A nanobody against the UPF0125 protein F4029_05490

The site on this target, the UPF0125 protein F4029_05490 from Gammaproteobacteria, poses a problem of mixed chemistry. Leucines, prolines and an alanine lie among glutamates and arginines, so a binder has to cover nonpolar surface while accommodating charges of both signs. The binder here is a 121-residue nanobody.

Target sequence, possibly one domain of the protein: MKVEVICATAEAVSAEILDLPEGTPLGEAVRASRFASTPAAAYAVFGKVANADRVLEDGDRIELLRELVIDPKNARRLRADDAASSRQ

Starting nanobody: QVQLQESGGGLVQAGGSLRLSCAASRSIDGNYFMNWYRQPPGMQRELVATIFDSGNTIYADSVKGRFTISRDRARNTVYLQMNSLKPEDTGVYYCNAVVTNYWRGGADNYWGQGTQVTVSS

Predicted structure:
């Protein structure tokens, strides 16, 4: 069974294709990937939020929705976005 | 450089039980998962069971409720307990370790030589 794991940051998109046993749950696919130690706030499969217990199918694409990692550059950009949102 | 050796195969009557063992020559470092495969006579090799590094397991539908995969990390050994055996379970059983390299991606595959299981009717 082939699945793709994707992690996008502000700077880059990283992806890995895994060959996994049929019936592998999402959490085990992430653990087997190069993103095993990458913090994630949530996961998505084809743009829909999914949990770690979701049984994967051949051709599934898993996206790691990363936690907000605050560094000086990202913190400044995020404050600008928050200010814009709070006007609505 | 990891060597896997299966044992515990043999001849058993239908309804009987066997326990297969897969011993690794040393502990496997890093993130890995272990599989049991079988090759029935004249057929292609098929997945039987998986145990992940987390301890989570998956089974082929044909063996669910009858087979149990387990691991003893101190002995570097994975087991397959096979209960309520049927003639259809006859085949060569192979142990497989998949060691993932999440720095570079990809995986290293290690295979045992196989152990024969024969279930007589």
């Amino acid at each position: 069974m082939k699945v793709e794991v994707i992690c996008a940051t502000a700077e880059a998109v990283s992806a890995e294709i895994l060959d996994l046993p049929e019936g592998t749950p999402l959490g085990e696919a992430v653990r087997a990937s190069r993103f095993a130690s990458t913090p994630a706030a949530a996961y998505a499969v084809f743009g829909k939020v999914a949990n770690a217990d979701r049984v994967l199918e051949d051709g599934d694409r898993i996206e790691l929705l990363r936690e907000l990692v605050i560094d000086p550059k990202n913190a400044r950009r995020l404050r600008a976005d928050d200010a814009a949102s709070s006007r609505q | 450089q990891v060597q896997l050796q299966e044992s515990g195969g043999g001849l058993v009557q239908a309804g009987g039980s066997l326990r297969l063992s897969c011993a690794a020559s040393r502990s496997i470092d890093g993130n890995y998962f272990m599989n049991w495969y079988r090759q029935p006579p004249g057929m292609q090799r098929e997945l039987v069971a998986t145990i992940f590094d987390s301890g989570n397991t998956i089974y082929a539908d044909s063996v669910k409720g009858r087979f149990t995969i387990s691991r003893d990390r101190a002995r570097n050994t994975v087991y397959l307990q096979m209960n309520s055996l049927k003639p259809e379970d006859t085949g060569v059983y192979y142990c497989n370790a998949v060691v993932t390299n999440y720095w570079r991606g990809g995986a290293d595959n290690y295979w045992g030589q196989g152990t024969q299981v024969t279930v007589s009717s």

Nothing here is measured: the structures are predicted, and each change in binding reflects a computed assessment of the variant's interface. Residues are numbered sequentially along each chain, without an antibody numbering scheme. Each variant adds one mutation to the parent sequence, the best design up to that point.

In the starting model, the target's Leu20 and the loop from Pro21 to Thr24 meet the binder's Phe33 (CDR1), Leu47 (framework), and Thr50, Phe52 and Ile58 (CDR2). On the target's helix, Glu28 hydrogen-bonds with the binder's Ser54 and Asn56, and the Arg31 backbone with the binder's Asn31. CDR3 reaches the target's Glu16, Ala32 and Arg34.

Variant 1. The mutation p.Phe52Leu, in CDR2, ranks far lower than the parent sequence. The binder's Phe52 lies against the target's Thr24 and Glu28, where the loop leads into the helix. With leucine, the nanobody cannot be placed reliably. Leucine is still hydrophobic but smaller and branched, which suggests that this spot needs the breadth of a flat ring.

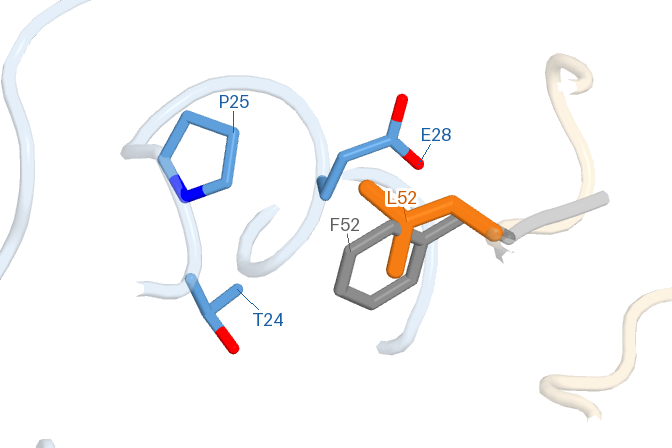
Close-up of p.Phe52Leu, overlaid on the parent's pose near Thr24, Pro25 and Glu28, with the old side chain gray, the new one orange and target residues blue. Dashes in these pictures mark polar contacts in a single prediction; the text follows the consensus of the predictions, so the two can differ.

Variant 2. In the same loop, p.Thr50Val is predicted to destabilize the complex severely. The binder's Thr50 touches the target's Pro21, whereas the valine variant has no dependable pose. Valine has nearly the same shape, with a methyl in place of the hydroxyl, and might seem a natural partner for proline. The contacts do not explain the loss.

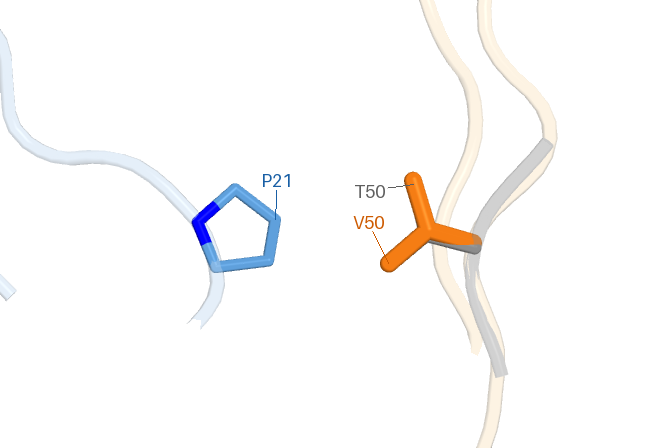
The mutation p.Thr50Val beside the target's Pro21.

Variant 3. With p.Ile58Tyr, also in CDR2, the nanobody is predicted to bind much worse. The binder's Ile58 rests on the target's Pro21 and Gly23, and the model becomes uncertain with tyrosine. A compact aliphatic group can sit close to such a turn, while a long, rigid ring may not fit.

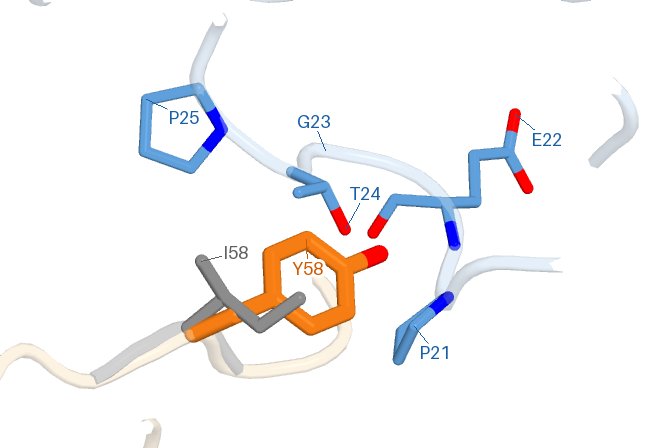
The mutation p.Ile58Tyr, overlaid on the parent's pose along the target's Pro21 to Pro25.

Variant 4. The CDR2 mutation p.Asn56Arg is predicted to diminish binding sharply. The binder's Asn56 lies against the target's Glu28 and hydrogen-bonds to it. Arginine offers a complementary charge, but no trustworthy arrangement of the complex emerges. Its much longer side chain may overshoot a carboxylate that the short amide reaches comfortably.

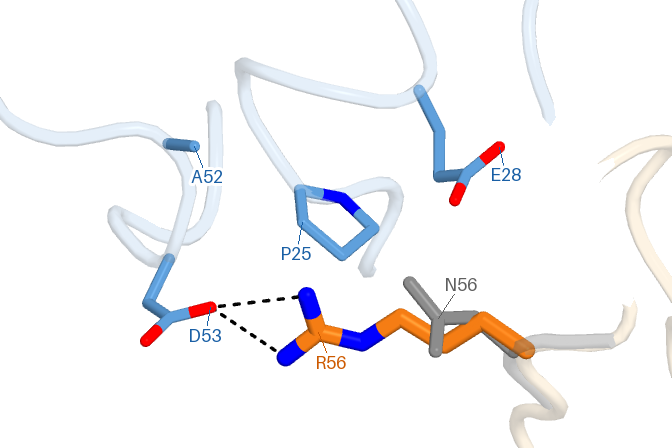
The mutation p.Asn56Arg with the target's Pro25, Glu28, Ala52 and Asp53.

Variant 5. Back in the middle of CDR2, p.Phe52Tyr ranks lower. The parent's ring covers the target's Thr24 and Glu28, and the tyrosine variant's placement is too uncertain to read contacts from. The drop is smaller than with leucine, consistent with a ring being useful here, though the added hydroxyl may lack room or a partner.

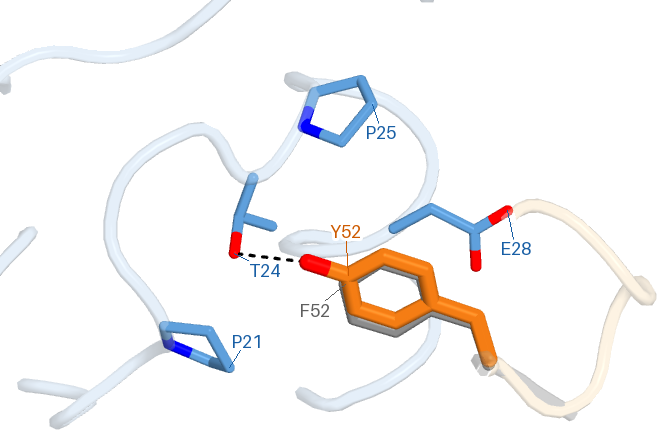
The mutation p.Phe52Tyr among the target's Pro21, Thr24, Pro25 and Glu28.

Variant 6. In CDR3, p.Ala107Leu is predicted to boost binding. The binder's Ala107 has no consistent contact with the target, whereas leucine reaches both Leu18 on the strand and Ala32 on the helix. The gain probably comes from burying nonpolar surface that a lone methyl group cannot reach. This variant becomes the parent sequence.

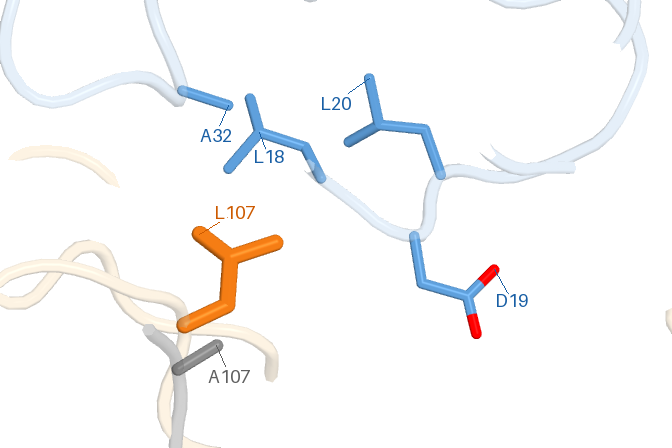
The mutation p.Ala107Leu near the target's Leu18, Asp19, Leu20 and Ala32.

Variant 7. Introducing p.Ser54Asp into CDR2 is predicted to destabilize the complex greatly. The binder's Ser54 hydrogen-bonds to the target's Glu28, and with aspartate the model finds no convincing pose. The likely cause is that a hydrogen-bond donor gives way to a negative charge facing another carboxylate. The target's nearby Arg31 apparently does not compensate.

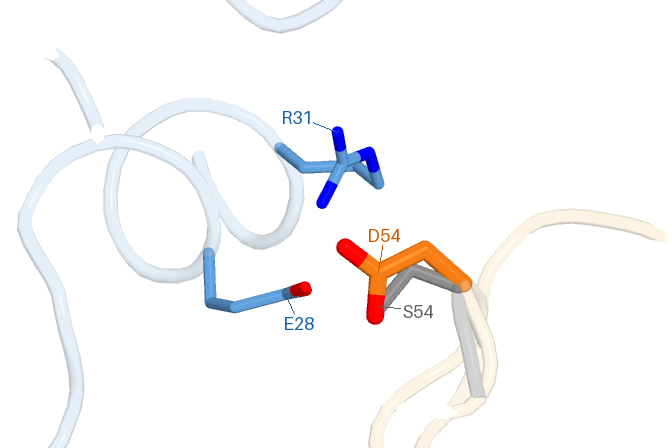
The mutation p.Ser54Asp, overlaid on the parent's pose beside the target's Glu28 and Arg31.

Variant 8. The CDR3 mutation p.Thr100Met ranks far below the parent sequence. In the current parent, the binder's Thr100 touches the target's Ala32 and hydrogen-bonds to its backbone. Methionine keeps the touch but loses the bond, and the binder's Leu107 also loses contact with Ala32. Backbone carbonyls at a helix end often need a donor, which methionine's side chain cannot supply, so that may be the cost.

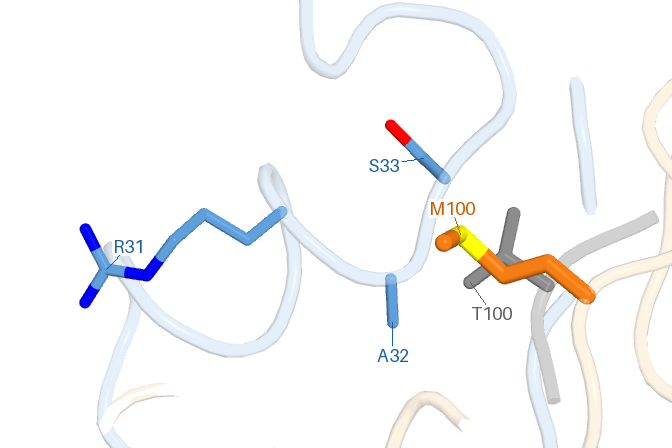
The mutation p.Thr100Met next to the target's Arg31, Ala32 and Ser33.

Variant 9. Further along CDR3, p.Tyr102Asp is predicted to bind far worse. The binder's Tyr102 lies against the target's Arg34. Aspartate still touches that arginine but forms no salt bridge, and the hydrogen bond from the binder's Thr100 to the target's Ala32 backbone disappears. A broad ring probably supports both the arginine and the local loop shape better than a short acid does.

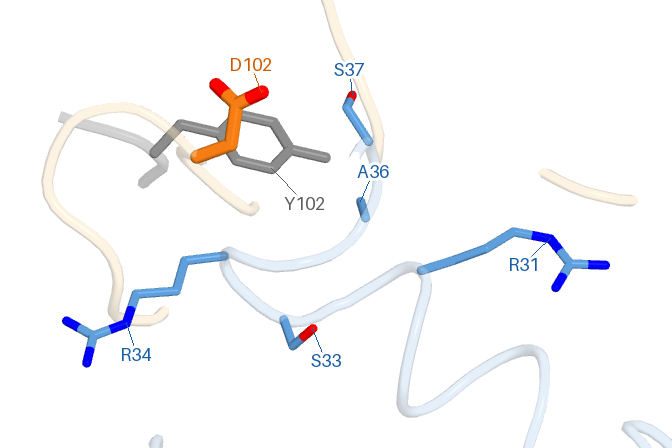
The mutation p.Tyr102Asp with the target's Arg31, Ser33 and Arg34.

Variant 10. Predicted binding diminishes with p.Leu107Thr in CDR3. Where the binder's leucine contacts the target's Leu18 and Ala32, threonine only grazes Leu18 and Asp19. The binder's Phe52 picks up the target's Pro25, without offsetting the loss. Threonine seems too short and polar to cover the hydrophobic patch.

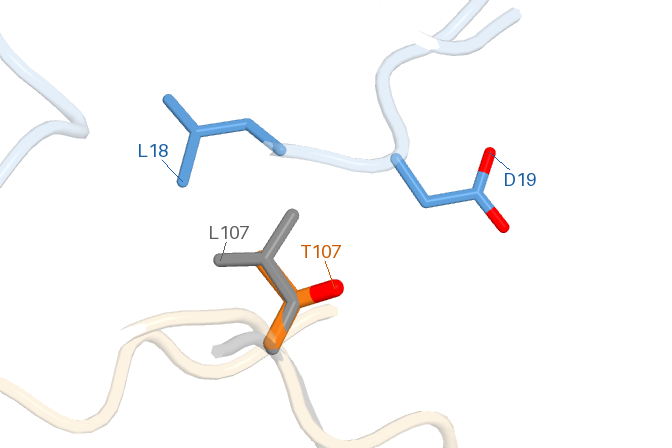
The mutation p.Leu107Thr near the target's Leu18 and Asp19, with the parent overlaid on the variant's pose.

Variant 11. On the Leu107 parent, p.Asn56Arg ranks much lower, as it does in the starting sequence. This time the contacts are readable. The binder's Asn56 hydrogen bond to the target's Glu28 is gone, and arginine instead lies along the target's Pro25 and forms a salt bridge with the target's Asp53. The binder's Phe52 also gains Pro25. This supports the idea that arginine reaches past Glu28, and shows that a new salt bridge need not improve a design.

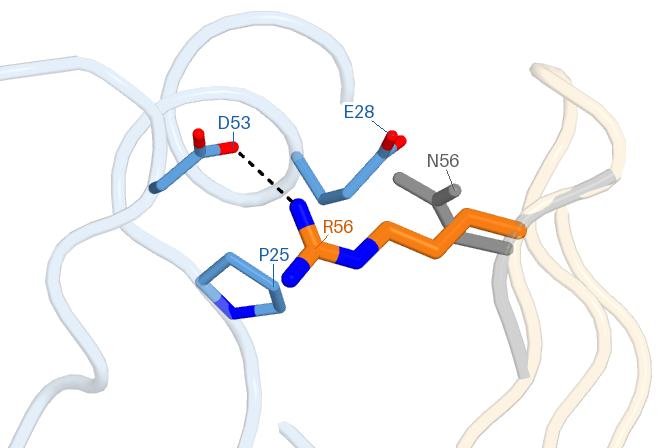
The mutation p.Asn56Arg with the target's Pro25, Glu28 and Asp53.

Variant 12. In CDR3, p.Thr100Arg is predicted to stabilize the complex. Like threonine, the binder's Arg100 hydrogen-bonds to the target's Ala32 backbone, and it adds a salt bridge with Glu16 and a contact with Arg34. The close fit against Ala32 is lost both here and at the binder's Leu107, while Phe52 gains the target's Pro25. Arginine probably succeeds where methionine does not because it keeps the backbone bond while reaching an acid. The mutation is carried forward with Leu107.

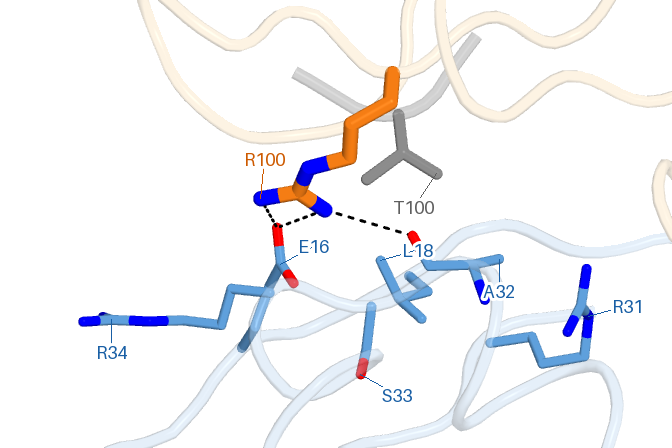
The mutation p.Thr100Arg among the target's Glu16, Leu18, Ala32 and Arg34.

Variant 13. In CDR1, p.Asn31Ile is predicted to bind worse. The binder's Asn31 hydrogen-bonds to the backbone of the target's Arg31, while isoleucine holds no lasting contact. The binder's Tyr32 now meets the target's Arg31 and Ala32, and Thr50 regains Pro21, but the variant still falls short. A polar anchor appears to have been traded for a side chain with nothing to rest on.

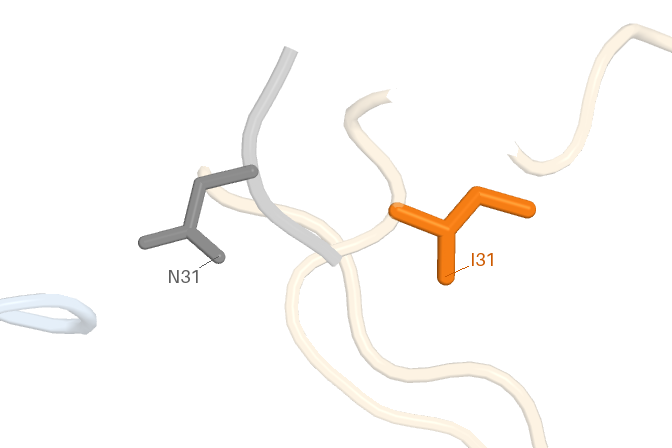
The mutation p.Asn31Ile, with the parent overlaid on the variant's pose and no target residue close enough to draw.

Variant 14. The CDR3 mutation p.Leu107Ser ranks below the parent sequence. The binder's leucine covers the target's Leu18, and serine makes no persistent contact. The binder's Arg100 also loses its bond to the Ala32 backbone and sits close to the like charge of the target's Arg34, although Thr50 regains Pro21. Leucine now outranks alanine, threonine and serine here, suggesting that nonpolar bulk matters and may also help position Arg100.

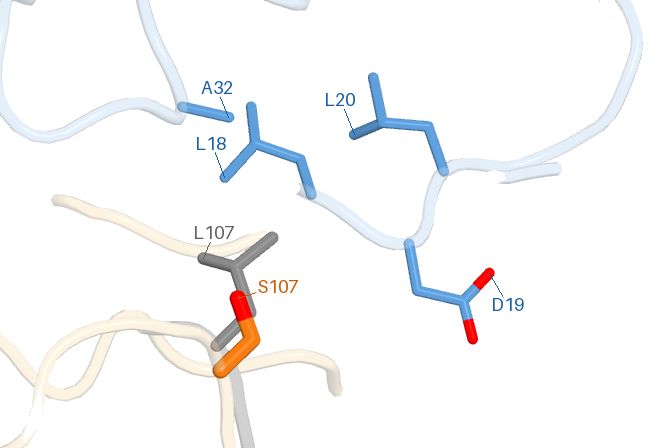
The mutation p.Leu107Ser near the target's Leu18, Asp19, Leu20 and Ala32.

Variant 15. With p.Asn31Tyr in CDR1, the nanobody is predicted to bind better. The asparagine's hydrogen bond to the target's Arg31 backbone gives way to a tyrosine lying against Arg31 and Ala32. Covering this face of the helix seems to repay the lost bond, something isoleucine does not manage. Tyr31 joins Arg100 and Leu107 in the parent sequence.

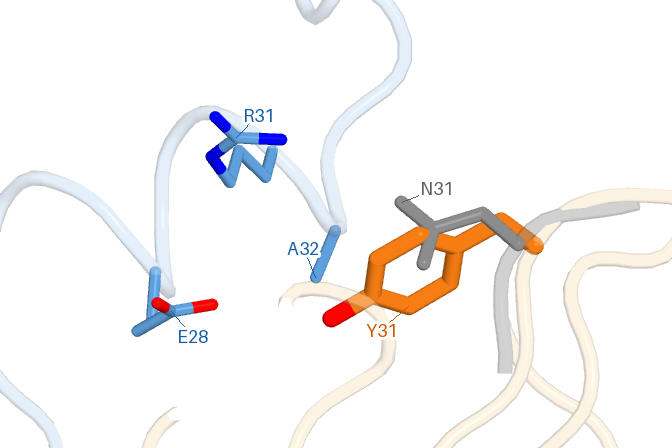
The mutation p.Asn31Tyr beside the target's Glu28, Arg31 and Ala32.

Variant 16. A steep fall in predicted binding follows p.Phe52Lys in CDR2. The binder's Phe52 now spans the target's Thr24, Pro25 and Glu28, and the lysine variant has no reliable placement. Lysine could in principle pair with Glu28, but a thin, charged chain is probably a poor substitute for the ring's flat surface.

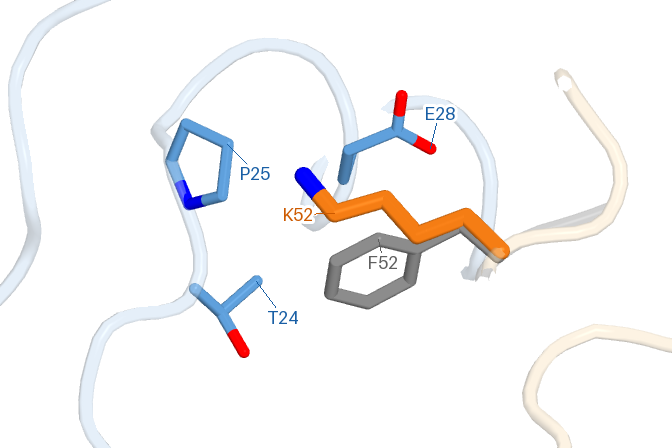
The mutation p.Phe52Lys, overlaid on the parent's pose near the target's Thr24, Pro25 and Glu28.

Variant 17. At the end of CDR1, p.Asn35Arg is predicted to destabilize the complex markedly. The binder's Asn35 only brushes the target's Pro21, yet arginine leaves the pose unresolved. A light contact need not mean spare room: a large cation may crowd the binder residues around this nonpolar proline.

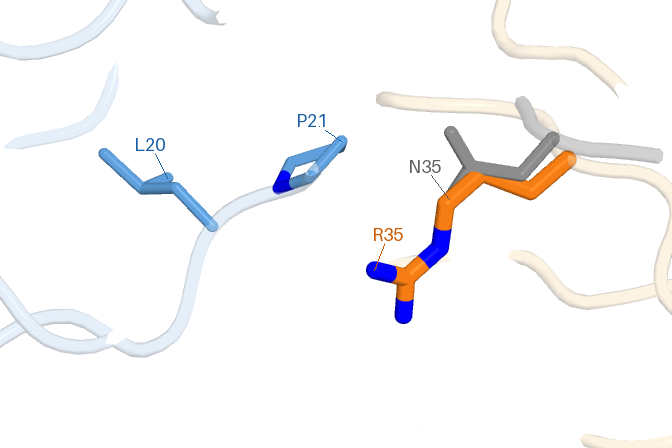
The mutation p.Asn35Arg next to the target's Leu20 and Pro21.

Variant 18. The CDR1 mutation p.Tyr31Phe ranks far lower. The binder's tyrosine lies against the target's Arg31 and Ala32, but phenylalanine keeps no stable contact. New contacts from the binder's Tyr32 to the target's Ala32, and from Asn56 to Glu28, do not rescue it. Only a hydroxyl is removed, and it has no identified hydrogen bond to the target, so the size of the loss is unexplained. Both residues that stay engaged here, asparagine and tyrosine, have a polar tip, which may help orient the side chain.

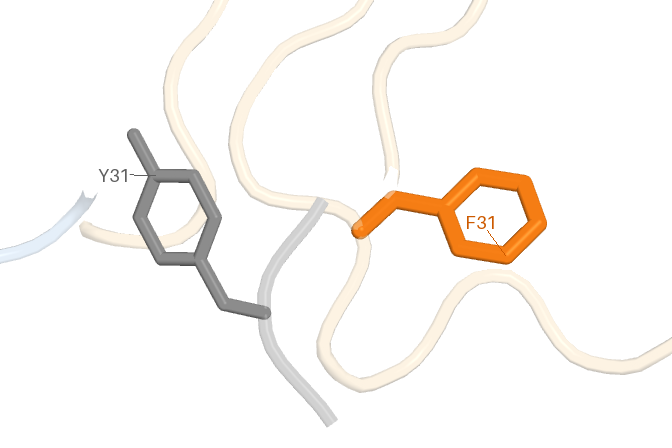
The mutation p.Tyr31Phe, with the parent overlaid on the variant's pose and no target residue near enough to show.

Variant 19. In CDR2, p.Phe52Arg is predicted to bind much worse. The phenylalanine's contacts with the target's Thr24, Pro25 and Glu28 give way to a model with no credible pose. Arginine has a planar end, but like lysine it is charged and flexible. Together with leucine and tyrosine, these results suggest a close fit to a plain aromatic ring.

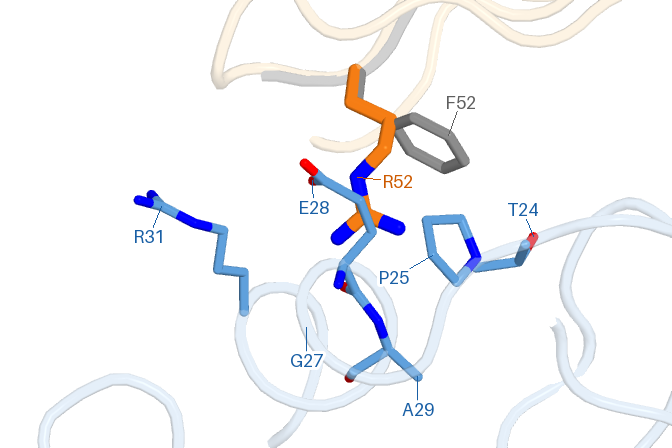
The mutation p.Phe52Arg, overlaid on the parent's pose near the target's Thr24, Pro25, Glu28 and Arg31.

The best design overall is variant 15, carrying p.Asn31Tyr, p.Thr100Arg and p.Ala107Leu. It ranks far higher than the starting nanobody, and its interface is predicted with confidence.

Final sequence: QVQLQESGGGLVQAGGSLRLSCAASRSIDGYYFMNWYRQPPGMQRELVATIFDSGNTIYADSVKGRFTISRDRARNTVYLQMNSLKPEDTGVYYCNAVVRNYWRGGLDNYWGQGTQVTVSS

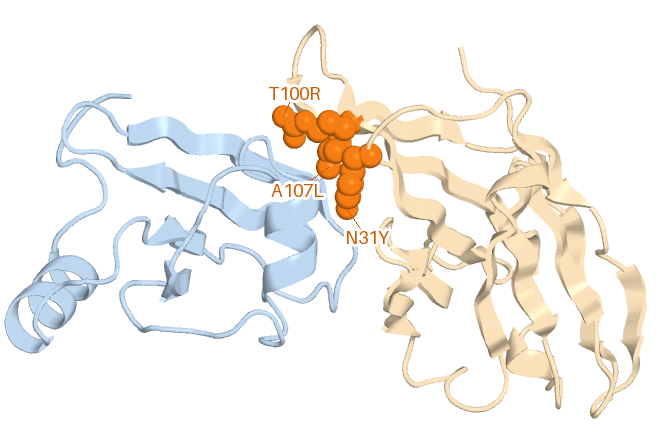
The whole final complex, with the target pale blue, the binder pale orange and the side chains that differ from the start as orange spheres.

Around the target's loop and the start of its helix, the predictions favor keeping the existing fit. The binder's Phe33 and Leu47 cover Pro21, the compact Ile58 meets Gly23, and Phe52 spans Thr24, Pro25 and Glu28, outranking all four replacements tried. The target's Glu28 is best served by a small, neutral donor such as the binder's Ser54. Thr50, Asn56 and Tyr102 also outrank their tested substitutes, although they are not among the final model's main contacts.

The predicted gains lie along the target's strand and the far end of its helix. They favor a tyrosine at binder position 31 against the target's Arg31 and Ala32, and a sizeable aliphatic residue at 107 against Leu18. At 100 they favor an arginine that links the Ala32 backbone with Glu16, an acid also held by the backbone of the binder's Gly106.

The predictions argue against purely nonpolar side chains at binder positions 31 and 100, small ones at 107, and a bulky ring at 58. They also disfavor acids at 54 and 102 and long cations at 35, 52 and 56. An opposite charge nearby is not enough: the one added charge that is predicted to help also preserves an existing hydrogen bond.